# Substitutions in a minibinder against the ubiquinol-cytochrome c reductase iron-sulfur subunit

Target sequence: MDIAAVERGQSIKVMWRGKPVFIRNRTDKEIEEAKAVDLSDLRDPQTDDERTKPGHEQWLVMVGVCTHLGCVPLGEAGDFGGWFCPCHGSHYDTAGRIRKGPAPLNLEVPDYQFISDDRILVG

Starting binder: SKEEFNFYAKQQLNYYKKFEKARETGEGDKYLYLMIKVLAKLMSDEDLLLTLYFMLEKGGFSEKEEKVIREAIAYLESQ

In silico complex, binder last:
Amino acid sequence: MDIAAVERGQSIKVMWRGKPVFIRNRTDKEIEEAKAVDLSDLRDPQTDDERTKPGHEQWLVMVGVCTHLGCVPLGEAGDFGGWFCPCHGSHYDTAGRIRKGPAPLNLEVPDYQFISDDRILVG
Amino acid sequence: SKEEFNFYAKQQLNYYKKFEKARETGEGDKYLYLMIKVLAKLMSDEDLLLTLYFMLEKGGFSEKEEKVIREAIAYLESQ
Repeated sequence: MDIAAVERGQSIKVMWRGKPVFIRNRTDKEIEEAKAVDLSDLRDPQTDDERTKPGHEQWLVMVGVCTHLGCVPLGEAGDFGGWFCPCHGSHYDTAGRIRKGPAPLNLEVPDYQFISDDRILVG
Repeated sequence: SKEEFNFYAKQQLNYYKKFEKARETGEGDKYLYLMIKVLAKLMSDEDLLLTLYFMLEKGGFSEKEEKVIREAIAYLESQ
């Protein structure tokens, strides 16, 4: 996947194996907010570092399927600066972690790697 | 608009509460229909169509509820 055109504060959605994949170039504020969250406040504890790649911490790559019942979350929505699932009101933070509502788990981070600074390979 | 979005998001939560109660007596399909209509105000047709397919894949709906979902899919695909 070519991500060169995705600027800071922008997201794209790319279809992968019948599912949307969200790719966001996070702002410094979004990264700071994600890293500041106390793990004890998380229903599904993961650090921001566990959800990103070393040297590419601005990039968040996730499967865009709510872990409750499979609705597609809406970006730049909800009470935690990230994603909001409109079906039943799940709120995900700037690292895509579940913070409020019925979803049990964070948005999935798929297996992927950077093959260059501007290209990722999913799967 | 942000105000319009917040209005429909709140309406969806109200219908979800009614849906969960109505399911206890086999009447969840009417509130599921209303929830899907609200989702059409909040989501693109593409995202809503994906959502409806993923809901069927996960399962857990009655036959009447699945009929509502399938009719919504048919409508969106006919556009």

All structures and binding effects here are computational predictions, not experimental measurements.

## Binder helices 2 and 3

The first mutant combines L42→M and F54→N and is predicted to improve binding. M42 packs on target P86, as leucine does. On helix 3, phenylalanine's broad contact with target K19, P20, V65, G70 and V72 gives way to asparagine's hydrogen bonds with K19 and the G70 backbone. Binder E57 also gains a salt bridge to K19. These polar contacts may explain the gain, though neither substitution is tested alone. This mutant becomes the template.

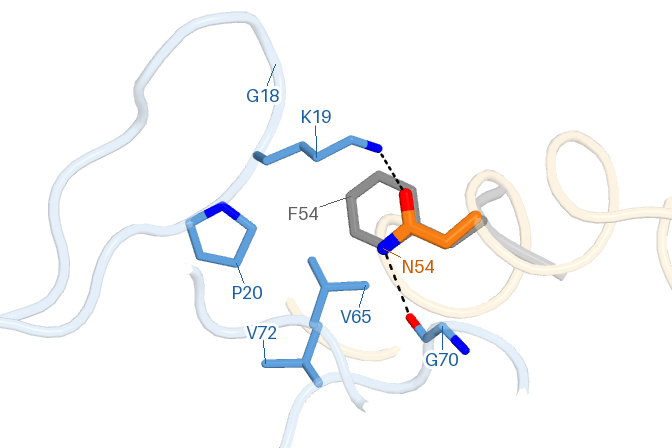
F54→N near target K19, P20, V65 and G70, with the old side chain in gray, the new one in orange and target residues in blue. In every panel, a dashed line is a polar contact in that particular model; the text goes by what most predictions agree on, which may be fewer bonds.

## Binder helix 1

With Q12→V and L13→S, the modelled interaction gets much weaker. Valine still rests against target C87 but cannot make glutamine's hydrogen bond to its backbone, and serine gives up leucine's faint contact with target H88. The lost hydrogen bond is the likelier cause, and the template is kept.

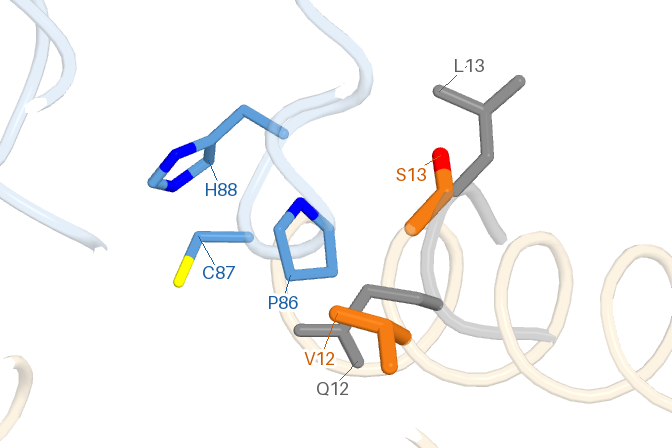
Q12→V and L13→S beside target P86, C87 and H88.

Combining F5→M, Q12→V and F61→W is predicted to be deleterious. The bond to target C87 again disappears. M5 only grazes target L74, whereas phenylalanine covers both L74 and F84, and the loop residue W61 loses a marginal contact with target L69. Binder L13 now packs on target H88, apparently too little to compensate.

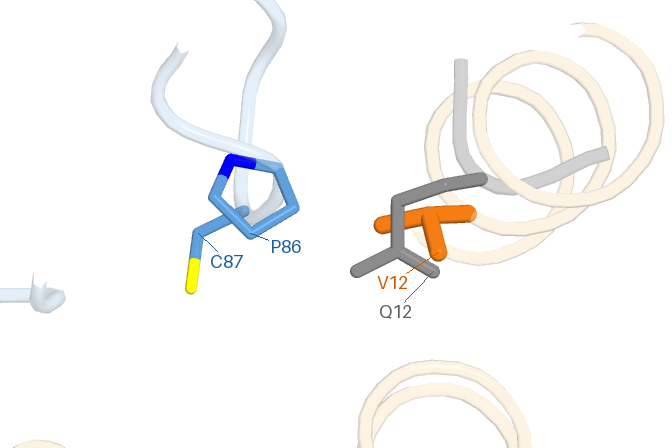
Q12→V beside target P86 and C87.

## Helix 3 and the start of helix 1

T51→A is predicted to impair binding. Alanine keeps the packing on target C71 but has no hydroxyl, and the hydrogen bond to the target V72 backbone is lost. Binder M43, L50 and N54 also lose contacts with target V72, M15 and K19, respectively. No new contact offsets these changes, and T51 stays in the template.

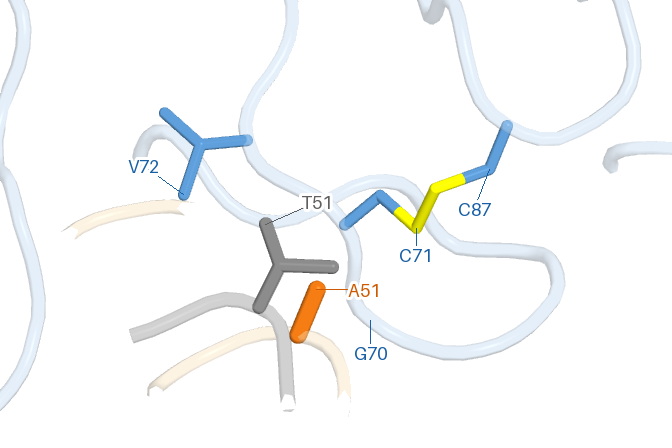
T51→A near target G70, C71, V72 and C87.

The F5→A mutant is expected to be a weaker binder. The phenyl ring lies on target L74 and F84, while alanine makes no lasting contact. This hydrophobic patch appears to need a side chain large enough to reach it.

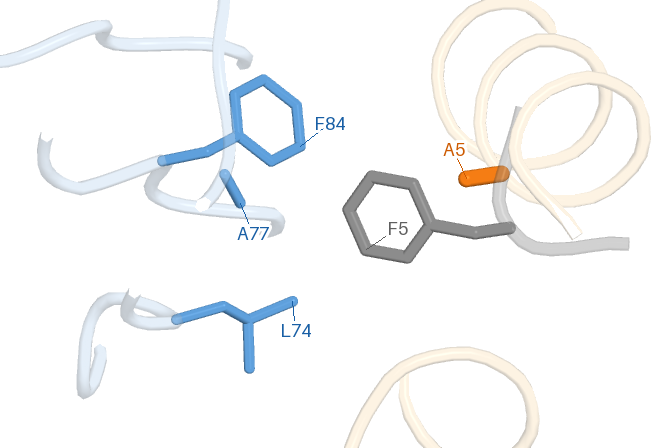
F5→A opposite target L74, A77 and F84.

Shortening another side chain, N54→S, is predicted to be harmful. Serine preserves the packing and backbone hydrogen bond at target G70, but the bond to target K19 vanishes, along with binder E57's salt bridge to that lysine. Asparagine's longer amide seems better suited to this site.

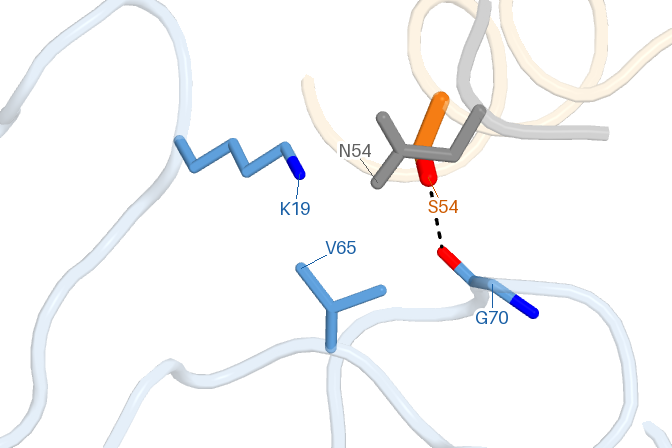
N54→S near target K19, V65 and G70.

L50→D is predicted to be strongly deleterious. Aspartate forms a salt bridge with target K13 but abandons leucine's packing on target M15 and P20. The ion pair probably cannot repay the lost hydrophobic contact and the cost of placing a charge beside nonpolar residues.

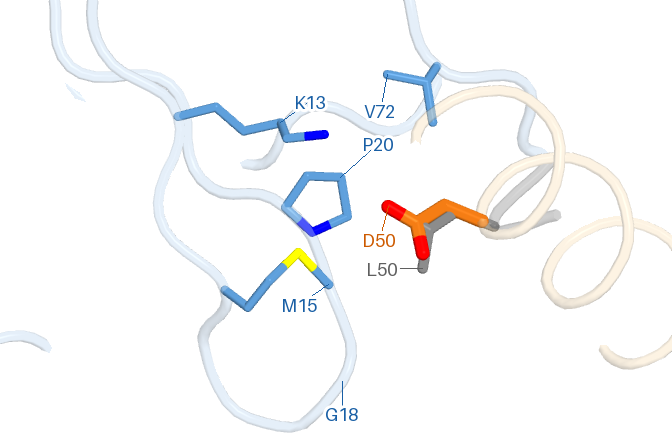
L50→D among target K13, M15, P20 and V72.

## Around target P86 and C87, and along helix 3

Together, Q12→A, L39→F and K58→M make the modelled interaction far weaker. No reliable bound arrangement emerges, so only the template's contacts can be read. There, Q12 hydrogen-bonds to the target C87 backbone, L39 on helix 2 packs on target P86 and C87, and K58 lies against target L69. Any of these changes could be responsible.

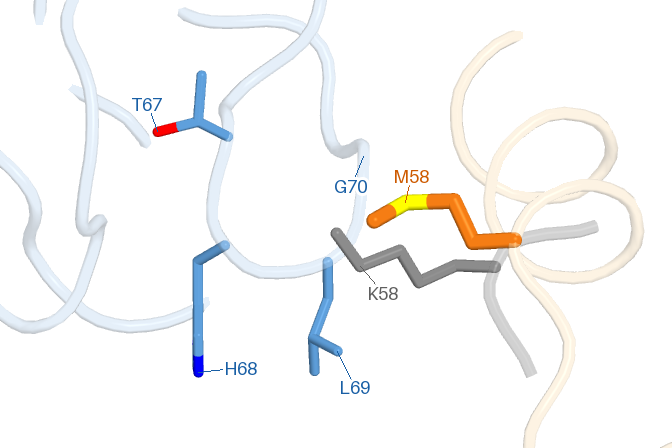
K58→M near target T67, H68, L69 and G70.

On its own, L39→Y is predicted to impair binding severely, and the binder's placement becomes uncertain. Leucine fits against target P86 and C87, where a longer, rigid ring with a polar hydroxyl may have no room. This single change is enough to unsettle the modelled complex.

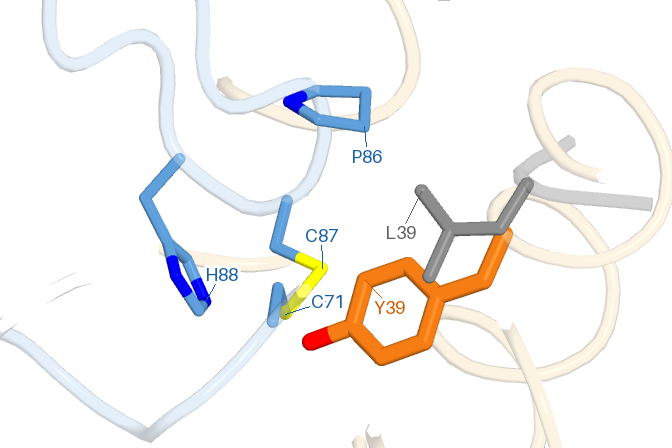
L39→Y near target C71, P86, C87 and H88.

The mutant with Q12→R and D47→E is expected to be a much weaker binder. Its position on the target is unresolved. Arginine puts a long, charged group where glutamine meets the target C87 backbone. Glutamate keeps the charge with which D47 pairs with target K13, making arginine the more plausible culprit, though not a proven one.

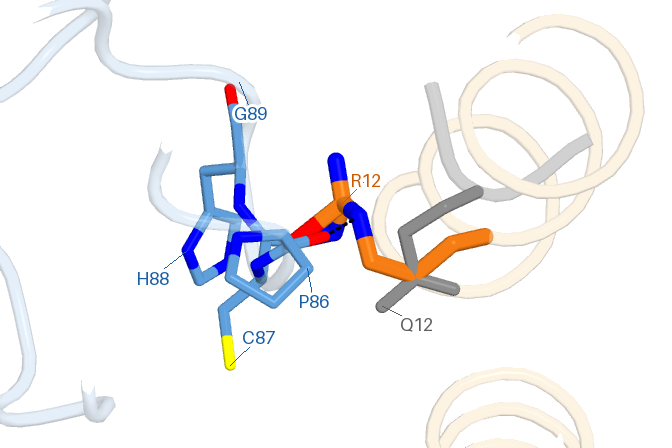
Q12→R beside target P86, C87 and H88.

Introducing L13→Y, Y16→W and L39→F is predicted to be very harmful, and gives no convincing complex. In the template, Y16 packs on target H88, L13 brushes it, and L39 sits on neighbouring P86 and C87. All three side chains grow, so crowding along this target loop is a reasonable guess.

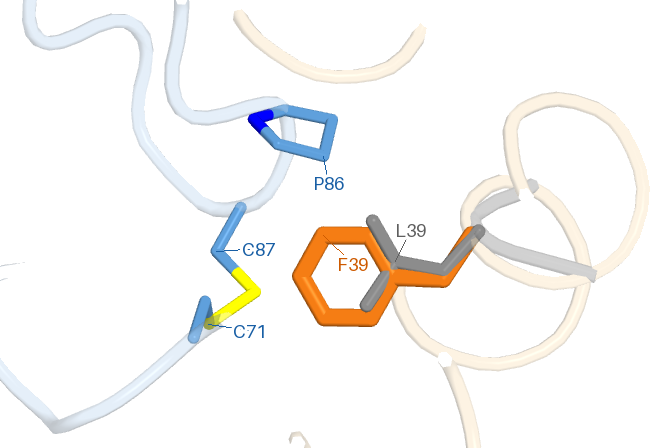
L39→F, laid onto the template's pose, near target C71, P86 and C87.

With L39→A and D47→V, the modelled interaction weakens sharply. The model cannot place this mutant with confidence. Alanine presumably leaves a gap over target P86 and C87, and valine cannot form aspartate's salt bridge to target K13. Their separate effects are unknown.

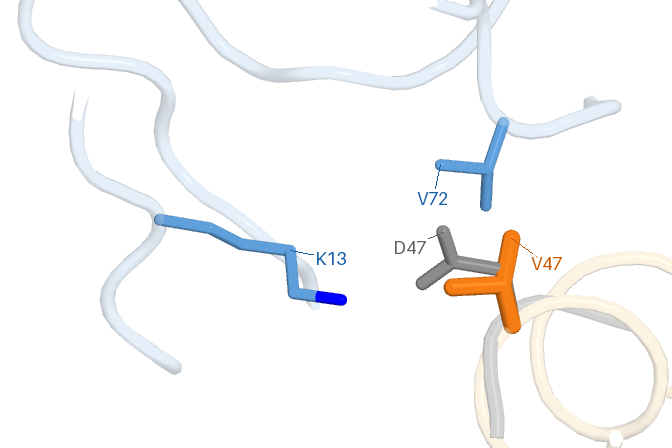
D47→V, laid onto the template's pose, near target K13 and V72.

L39→Q with L50→Q is predicted to be highly deleterious, again without a dependable binding arrangement. The leucines cover target P86 and C87 at one site and M15 and P20 at the other. Polar amides are probably poor partners for these largely nonpolar surfaces.

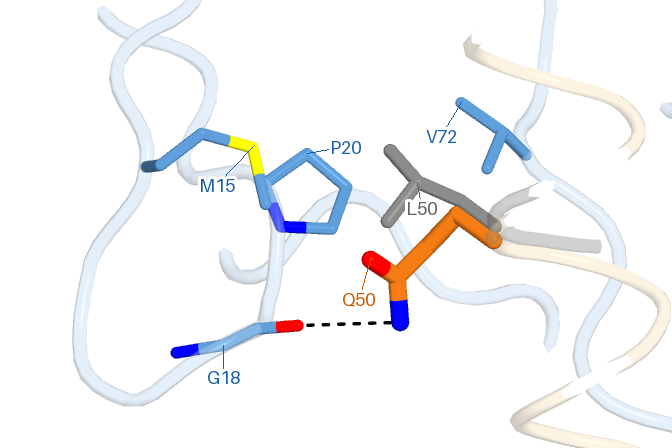
L50→Q near target M15, G18, P20 and V72.

## Helix 3 against target residues 68 to 72

K58→Y is predicted to impair binding greatly. Lysine's flexible chain packs on target L69, and in the starting design it also hydrogen-bonds to the target H68 backbone. A stiff ring may fit this loop poorly, but the mutant's placement is too uncertain to show why. The template keeps K58.

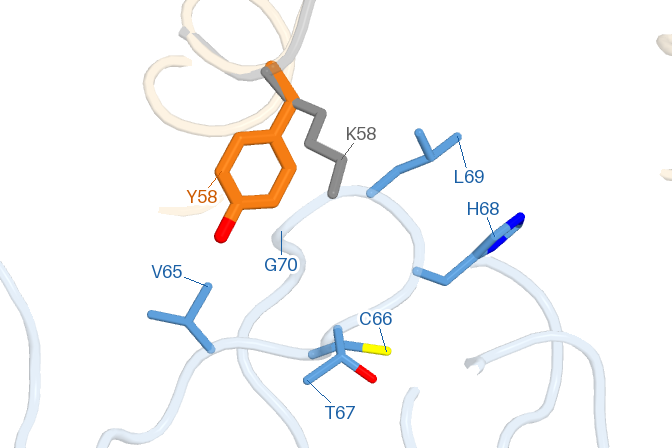
K58→Y near target T67, H68, L69 and G70.

T51→G is predicted to be beneficial. Glycine only skims target L69, G70 and C71, and the hydrogen bond to the V72 backbone is gone. Binder M43, L50 and N54 lose the same contacts as with alanine, so those losses cannot by themselves explain that earlier result. What differs is that binder M55 now packs on target C87. Removing the side chain entirely may let helix 3 settle against the target in a way that even a methyl group prevents. This mutant becomes the template.

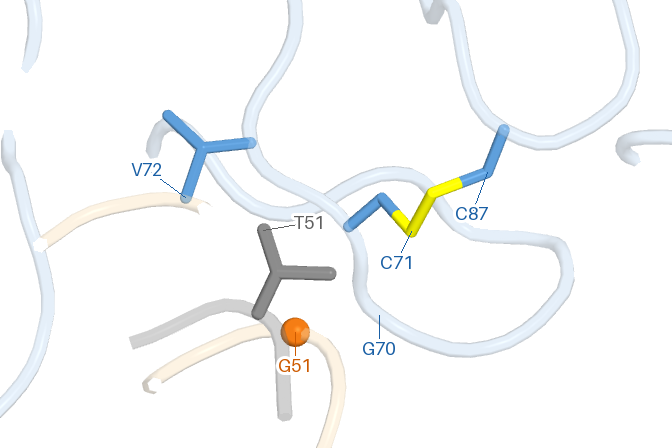
T51→G near target G70, C71, V72 and C87.

## Binder positions away from the target

A74→E on helix 4 is predicted to be neutral. Neither residue makes a steady contact with the target, so the added charge has no evident partner there. The template retains alanine.

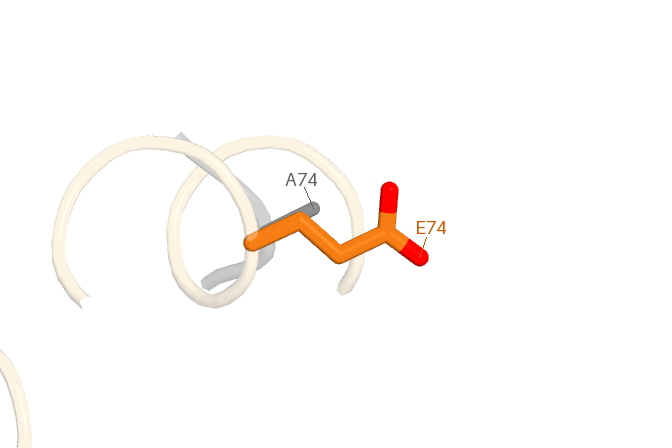
A74→E, with no target residue close enough to be drawn.

The mutant carrying R23→K and T25→N on helix 1 and A40→Q on helix 2 is expected to be a stronger binder. None of these positions holds a contact with the target before or after, so the contacts do not explain the gain. All three substitutions enter the template.

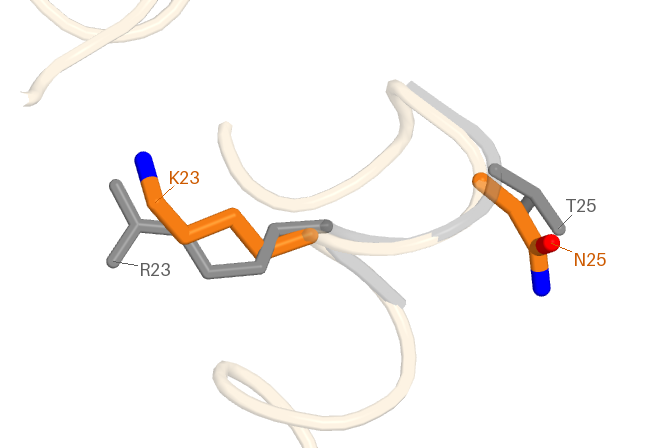
R23→K and T25→N, with no target residue close enough to be drawn.

## The nonpolar faces of helices 2 and 3

With M35→V, L39→M and L50→W, the modelled interaction becomes much weaker, and no trustworthy complex is found. In the template, M35 grazes target C87 and H88, L39 packs on P86 and C87, and L50 now lies on P20 and V72. All three remain hydrophobic, which points to shape or size as the problem without identifying the position.

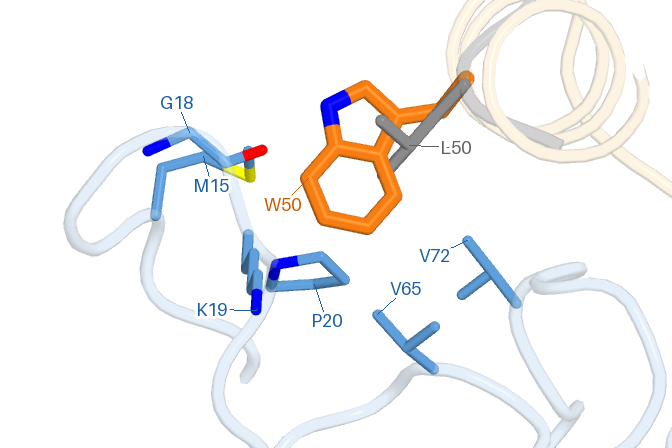
L50→W, laid onto the template's pose, near target M15, P20, V65 and V72.

D47→E, L50→F and M55→Y together are predicted to be harmless, leaving binding about the same. E47 keeps the salt bridge to target K13 and the packing on V72. F50 adds target K19 and V65 to leucine's contacts, and Y55 trades target C87 for L69, C71 and H88. The broader packing brings no net gain, so the template stands. The tolerated glutamate also supports the earlier suspicion of Q12→R.

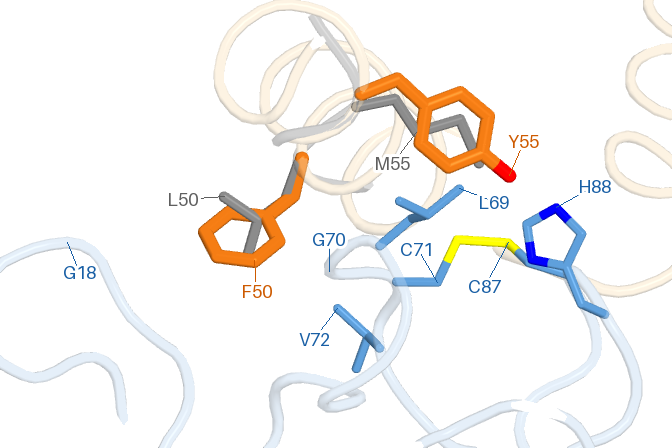
L50→F and M55→Y near target L69, C71, V72, C87 and H88.

## What the target favors

The best design carries R23→K, T25→N, A40→Q, L42→M, T51→G and F54→N. It is predicted to bind far better than the starting design, with a confidently modelled interface.

Final binder: SKEEFNFYAKQQLNYYKKFEKAKENGEGDKYLYLMIKVLQKMMSDEDLLLGLYNMLEKGGFSEKEEKVIREAIAYLESQ

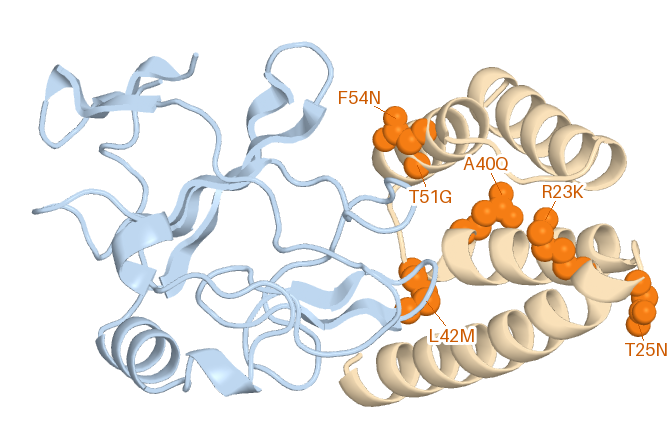
The whole final complex, with the target in pale blue, the binder in pale orange and side chains that differ from the start as orange spheres.

The predictions favor hydrophobic side chains of fitting shape: F5 on target L74 and F84, L39 on P86 and C87, and L50 on P20 and V72, where phenylalanine is tolerated in combination. Binder A9 on target F84, Y16 on H88, M42 and M43 on P86, and M55 on C87 complete this surface.

They also favor well-placed polar groups: glutamine at binder position 12 for the target C87 backbone, asparagine at 54 for the G70 backbone, and an acidic residue at 47 for K13. Glycine is preferred at 51, and lysine at 58 against target L69.

The predictions argue against tyrosine at 39 or 58, aspartate at 50, alanine at 5 or 51, and serine at 54. Every mutant that replaces Q12 or L39 is predicted to bind more weakly, although most carry other substitutions too.